The target is a DUF721 domain-containing protein from Comamonadaceae.

Target sequence: MKPRHQHQFSLLQASENNPSLAQLMARQKASSVRLQAIEGLIPPMLRPLVKGGPFEDGAWCLMLSNNTTAAKMRQLLPIFEEKLRACGLEVKSIRLKVNRQI

Starting nanobody, numbered sequentially along the chain: QVQLQESGGGLVQPGGSLRLSCTASESPAIMLTVGWYRQISGKERELVARINMGSGNADYSDSVKGRFTITRDNTKNTVYLQMNSLKRGDTAVYYCNALLQEGSDYELIWGQGTQVTVSS

A model of the two together, with the target as the first chain:
Amino acid sequence: MKPRHQHQFSLLQASENNPSLAQLMARQKASSVRLQAIEGLIPPMLRPLVKGGPFEDGAWCLMLSNNTTAAKMRQLLPIFEEKLRACGLEVKSIRLKVNRQI
Amino acid sequence: QVQLQESGGGLVQPGGSLRLSCTASESPAIMLTVGWYRQISGKERELVARINMGSGNADYSDSVKGRFTITRDNTKNTVYLQMNSLKRGDTAVYYCNALLQEGSDYELIWGQGTQVTVSS
Repeated sequence: MKPRHQHQFSLLQASENNPSLAQLMARQKASSVRLQAIEGLIPPMLRPLVKGGPFEDGAWCLMLSNNTTAAKMRQLLPIFEEKLRACGLEVKSIRLKVNRQI
Repeated sequence: QVQLQESGGGLVQPGGSLRLSCTASESPAIMLTVGWYRQISGKERELVARINMGSGNADYSDSVKGRFTITRDNTKNTVYLQMNSLKRGDTAVYYCNALLQEGSDYELIWGQGTQVTVSS
């Protein structure tokens, strides 16, 4: 029998009543745990320019502020993948996507 | 979405040869670097060979130098690993990966792996 605590699971209940919301929350959690795992490998000057993006079907996206950050971060992708694998957070791919703001 | 398809694995006797292929699906993305890695049972995945798709320069691990050759065919979006003089210690799942670029975006992707078994 699954344990249930009605008042303590209001966010869980909302997720169960809206499958699209539940899926979005799961993707955000999967992305944030992966960013936490590799965050120490990101040079301090670059960390504010990097945000976690979606994790779907083994593909993990990192959102970057500009092209220069992307060029630097691409050199670190193998180290990121290795760290993620060591932590049991495997990915099929890591994508660096530049946010095209003016 | 780019996908990598490995092929060419199988069972071979010591001293034999196999040729692995890694083909990228159709995409506007440019392959910058393609690598072959292997995972020997119970060990971490290790680099075997890597090729720069632009220059053609290749690097090899010490354990395969002189026996394995990585080559490219940019017209087919394919990279080959010719494995000669195979030893029982070469038994592993072989994976390719590719670093891709499309505009300002980069992506590191892995294939699904192909089994190579060297046994008599």

All structures and binding outcomes described here were computed, not measured.

## Variant 1: Y106I and L108F

Following Y106I and L108F, both in CDR3, the complex was predicted to be less stable. In the parent, Tyr106 lay against the target's Ala70, Arg74 and Leu96, and Leu108 against its Leu77 and Pro78. Their backbones hydrogen-bonded to those of target Leu96 and Ile94, respectively. The variant could not be placed reliably, and either mutation could have been responsible.

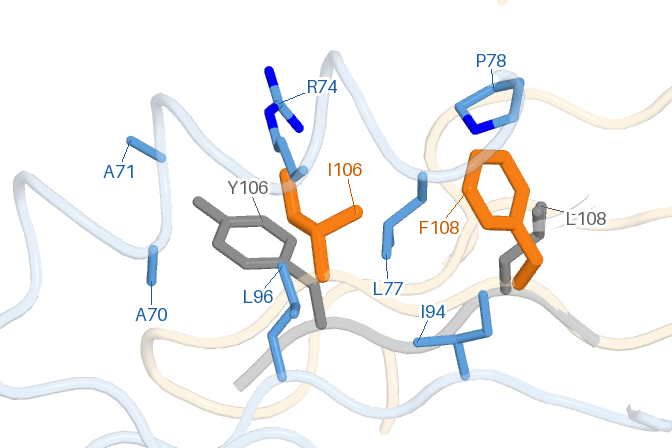
Y106I and L108F on the parent's pose near target Arg74, Leu77 and Leu96, with old side chains gray, new ones orange and target residues blue. Throughout, dashed lines are the polar contacts of just the one model drawn; the description keeps to bonds found in a majority of the models.

## Variant 2: Y106D

Predicted affinity after Y106D was greatly reduced, and the binding mode became uncertain. Aspartate might pair with the target's Arg74, but it probably could not replace the broad ring that covered Ala70 and Leu96 there.

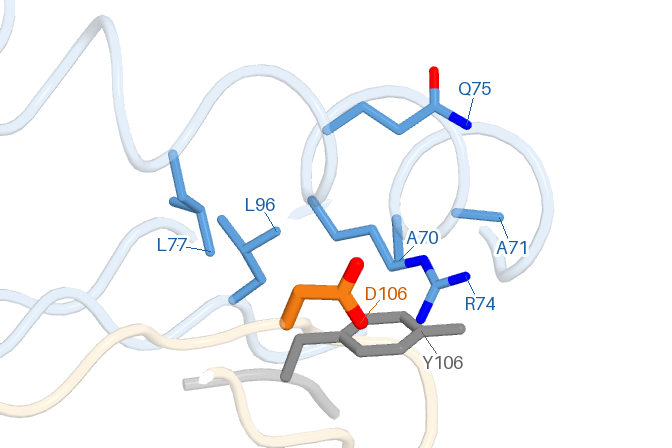
Y106D overlaid on the parent's pose, near target Ala70, Arg74 and Leu96.

## Variant 3: D105Y

Modelled binding after D105Y was much weaker, with no dependable pose. Asp105 in CDR3 had rested against the target's Lys97 and hydrogen-bonded to the backbone of its Val98. Tyrosine added bulk and removed a negative charge beside a lysine, and either could have mattered.

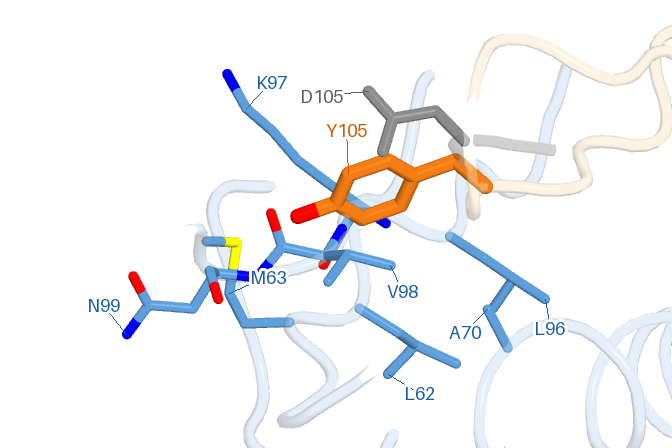
D105Y on the parent's pose, beside target Leu96, Lys97 and Val98.

## Variant 4: N52V

Following N52V in CDR2, the computed complex was far less stable and its arrangement unclear. Asn52 had made no consistent contact with the target, so the contacts did not explain this result.

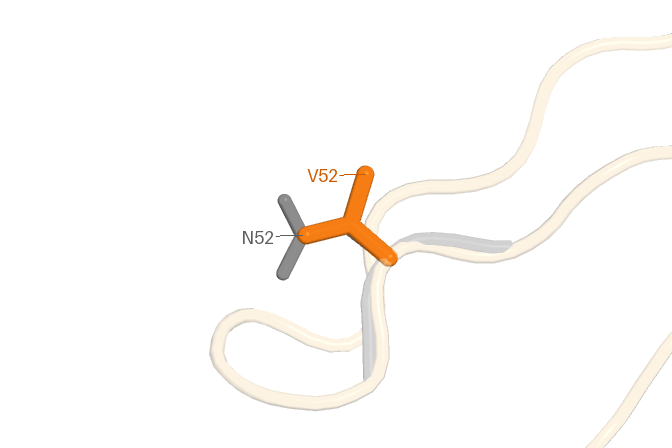
N52V on the parent's pose, with no target residue close enough to draw.

## Variant 5: L99I and S104T

Expected affinity after L99I and S104T, both in CDR3, improved. Leu99 had only grazed the target's Arg74 and Leu77, whereas Ile99 settled against its Arg74 and Pro78. Thr104 kept the serine's contact with target Val98 and added Asn67, but lost the hydrogen bond to Arg100.

The binder's Leu32 also gained contact with target Arg74, and its Leu108 with target Glu81. Closer packing may have explained the gain, though neither mutation could be credited alone. This variant became the parent.

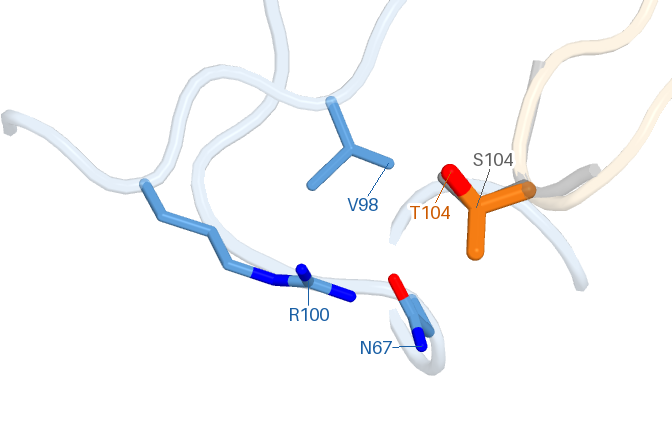
S104T beside target Asn67, Val98 and Arg100.

## Variant 6: D105N

Binding after D105N was predicted to be much weaker, and no convincing pose emerged. Asparagine is close to aspartate in size and can still form hydrogen bonds, which suggested that the negative charge beside target Lys97 mattered.

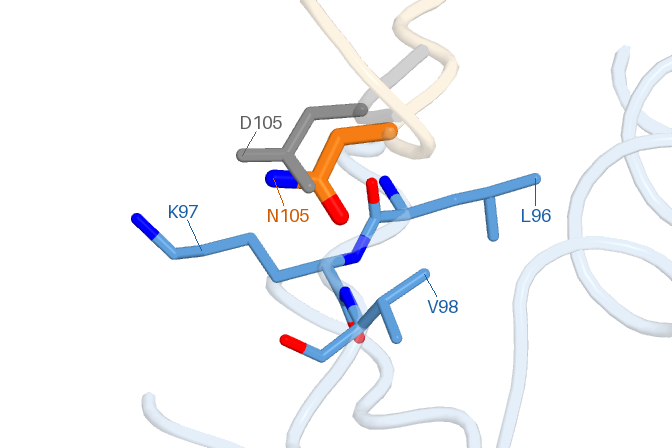
D105N overlaid on the parent's pose, near target Lys97 and Val98.

## Variant 7: D105T

Following D105T, the modelled complex was much less stable, with no settled geometry. Threonine's small, neutral hydroxyl apparently could not stand in for a carboxylate next to the target's Lys97 and the backbone of its Val98.

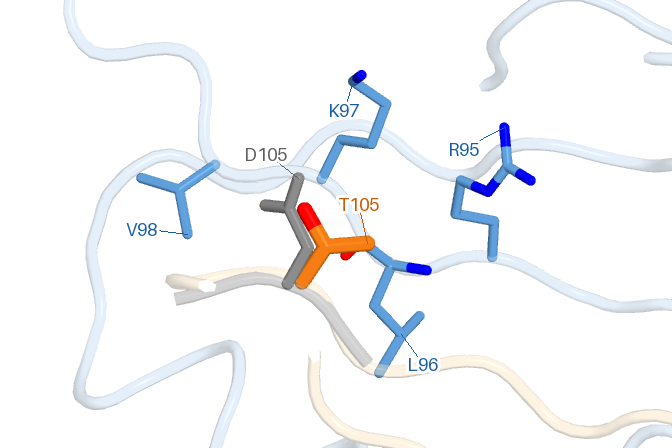
D105T on the parent's pose, near target Arg95, Lys97 and Val98.

## Variant 8: L108V

Computed affinity after L108V fell sharply, and the binder's placement was unreliable. Leu108 had reached Leu77, Pro78 and Glu81 on a target helix while its backbone bonded to Ile94 on a target strand. The shorter valine probably could not span that gap.

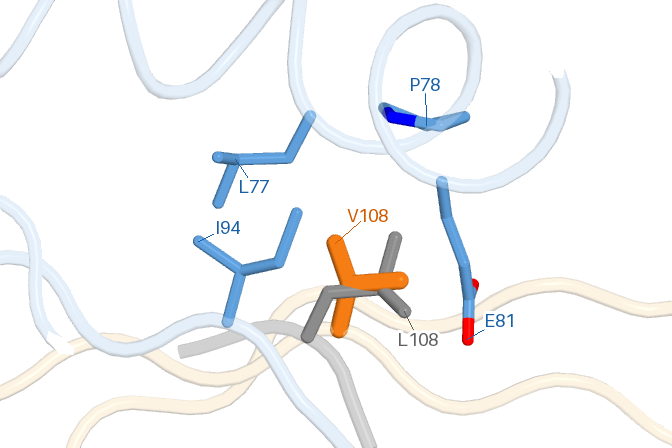
L108V beside target Leu77, Pro78, Glu81 and Ile94.

## Variant 9: L32W and T104V

Predicted binding after L32W and T104V was far weaker, leaving no trustworthy pose. Leu32 in CDR1 had touched the target's Arg74, and Thr104 its Asn67 and Val98. Tryptophan may have crowded the first site, or the second may have needed a polar group. The two effects could not be separated.

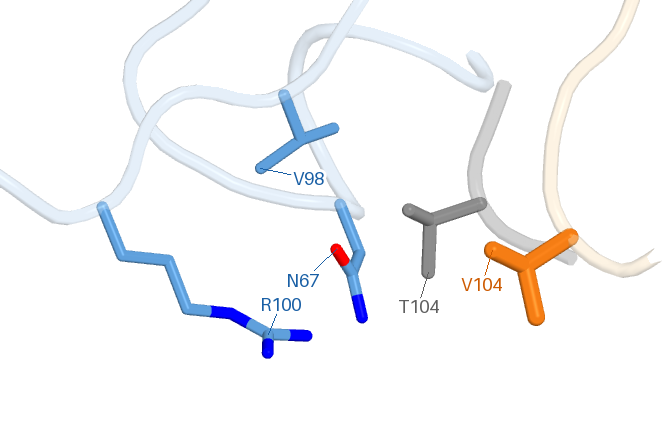
T104V on the parent's pose, near target Asn67, Val98 and Arg100.

## Variant 10: T104E

Following T104E, the complex was predicted to be more stable. Glu104 retained the threonine's packing against target Asn67 and Val98 and added a salt bridge to Arg100. Its longer, negatively charged side chain likely suited that positive loop residue. This variant was carried forward as the parent.

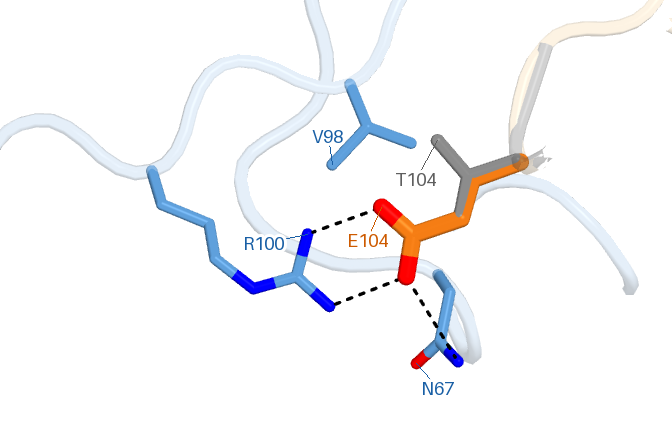
T104E with target Asn67, Val98 and Arg100.

## Variant 11: Y106D and I109V

Modelled affinity after Y106D and I109V was greatly reduced, and the pose was uncertain. In this parent, Tyr106 covered target Ala71 as well as Ala70, Arg74 and Leu96, while Ile109 in CDR3 touched target Ser93. Y106D alone had been very damaging earlier, so little could be learned about Val109.

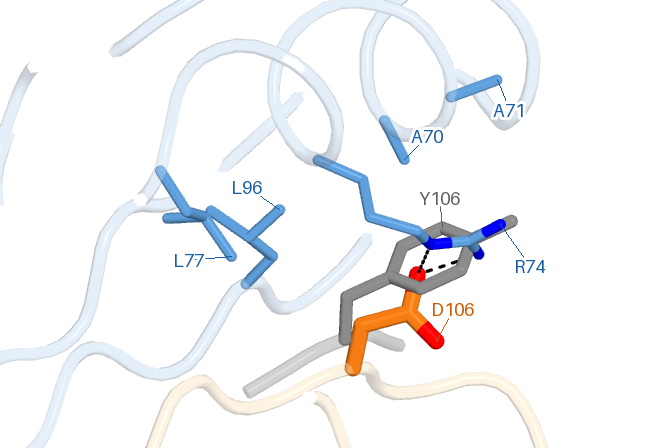
Y106D near target Ala70, Ala71, Arg74 and Leu96.

## Variant 12: Y106W

Expected binding after Y106W was much weaker, with no clear binding mode. Tryptophan preserved aromatic character, but its double ring may have fitted poorly between the target's helix at Ala70 and Arg74 and its strand at Leu96.

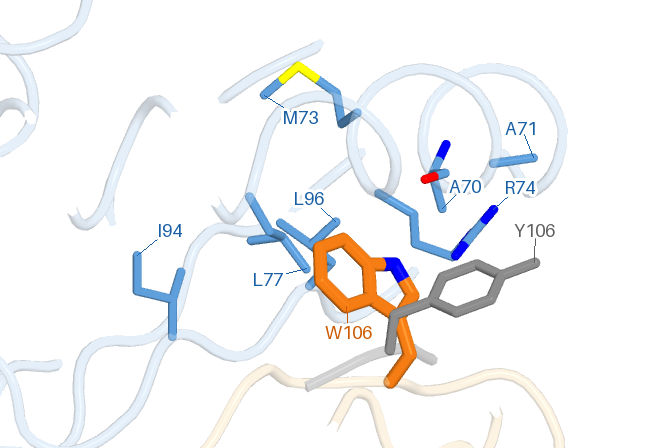
Y106W overlaid on the parent's pose, among target Ala70, Arg74 and Leu96.

## Variant 13: I99L and Y106F

Following I99L and Y106F, the computed complex was far less stable and could not be positioned reliably. The first mutation reverted the isoleucine that touched target Arg74 and Pro78, and the second removed only the tyrosine's hydroxyl. No hydrogen bond had been noted for that hydroxyl, and the pairing left its importance unresolved.

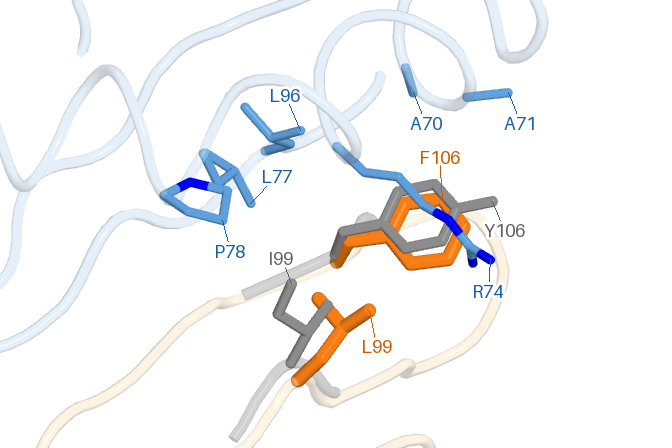
Y106F and I99L near target Ala70, Arg74, Pro78 and Leu96.

## Variant 14: E107D

Predicted affinity after E107D dropped steeply, and no firm pose remained. Glu107 in CDR3 had hydrogen-bonded to the target's Ser93 and lain against both it and Arg95. Aspartate kept the charge with one methylene fewer, suggesting that reach or packing surface mattered here.

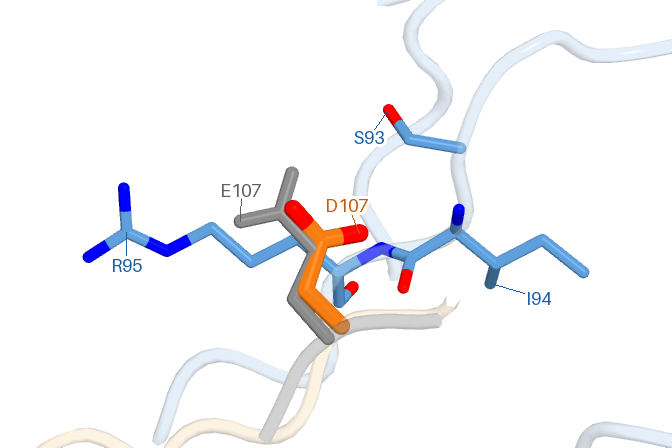
E107D on the parent's pose, beside target Ser93, Ile94 and Arg95.

## Variant 15: D105I

Binding after D105I was computed to be far weaker, with the arrangement unresolved. In this parent, Asp105 formed salt bridges with target Arg95 and Lys97 and still bonded to the backbone of Val98. Isoleucine's side chain can do neither. Every replacement tried here had removed the charge, a likely common cause.

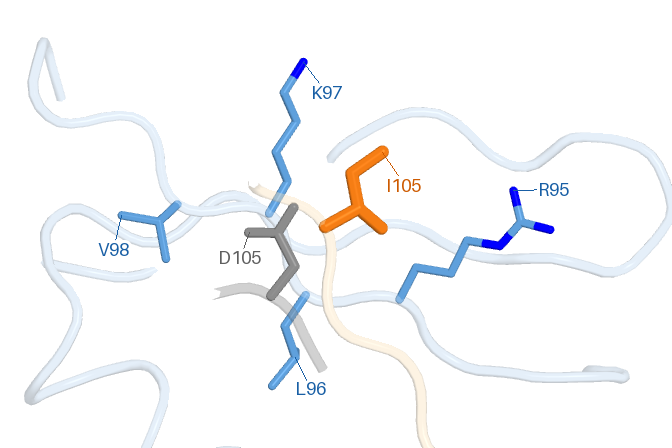
D105I beside target Arg95, Lys97 and Val98.

## Variant 16: Y106M

Following Y106M, the predicted complex was much less stable and lacked a credible pose. Methionine is hydrophobic, but flexible and narrow. Together with the aspartate and tryptophan results, this suggested that the site around target Ala70, Arg74 and Leu96 favored tyrosine's particular shape.

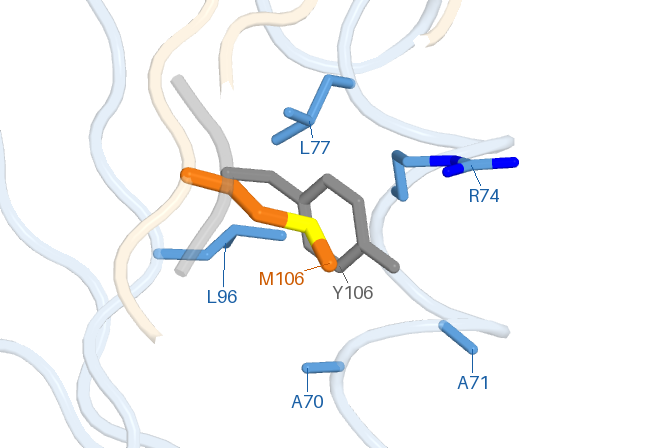
Y106M among target Ala70, Ala71, Arg74 and Leu96.

## Variant 17: I109Y

Expected affinity after I109Y was greatly reduced, and the binder's position was doubtful. Ile109 had touched only target Ser93, which hardly explained so large an effect. Its β-branched side chain may have helped keep CDR3 extended along the target's strand.

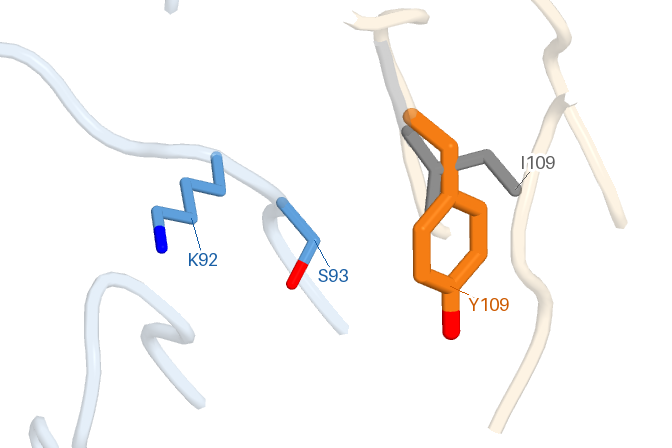
I109Y overlaid on the parent's pose, near target Lys92 and Ser93.

## Variant 18: E107I

Modelled binding after E107I was much stronger. Ile107 gave up the glutamate's hydrogen bond and packing with target Ser93 but stayed against Arg95. That arginine gained a salt bridge from the binder's Glu102, and the binder's Asp105 gained packing against target Arg95 and Leu96. Meanwhile, binder Tyr106 lost contact with target Ala71, and binder Leu108 with target Pro78.

Isoleucine probably suited the hydrocarbon stretch of the arginine, leaving its charged tip to neighboring acids. That reading also fitted the loss with aspartate, which offers little nonpolar surface. This mutation was kept.

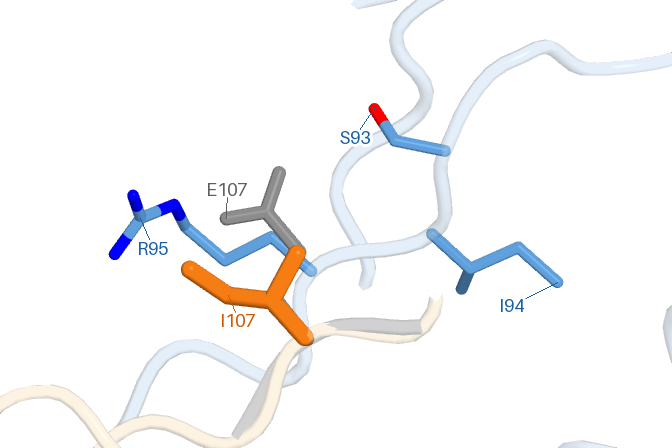
E107I beside target Ser93, Ile94 and Arg95.

## What the predictions favored

Variant 18 was the best design overall, carrying L99I, S104E and E107I relative to the start. It was predicted to bind far better than the starting nanobody, with a confidently modelled interface.

Final sequence: QVQLQESGGGLVQPGGSLRLSCTASESPAIMLTVGWYRQISGKERELVARINMGSGNADYSDSVKGRFTITRDNTKNTVYLQMNSLKRGDTAVYYCNAILQEGEDYILIWGQGTQVTVSS

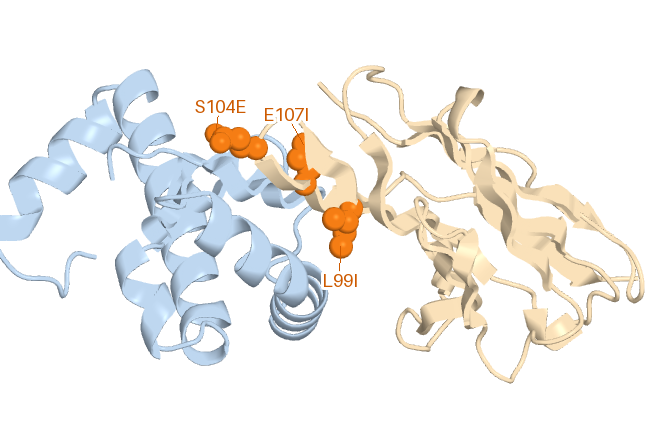
The final complex, with the target pale blue, the binder pale orange and the side chains that differ from the start as orange spheres.

The predictions favored an extended CDR3 running along the target's strand, with backbone hydrogen bonds from binder Tyr106, Leu108 and framework Trp110 to target Leu96, Ile94 and Lys92, respectively. Facing the target's helices, they favored tyrosine at binder position 106 against Ala70 and Arg74, and leucine at 108 against Leu77 and Glu81. The binder's Trp110, Leu32 and Ile99 extended that packing, though none was tested alone.

The target's positive residues were best met by acids at binder positions 104 and 105: glutamate for Arg100, and aspartate for Arg95 and Lys97, supported by the binder's Glu102. Isoleucine was preferred at 107, against target Arg95, and at 109, against target Ser93.

The predictions argued against removing the charge at binder position 105, replacing Tyr106, shortening Leu108, or introducing aspartate at 107, tyrosine at 109 or valine at 52.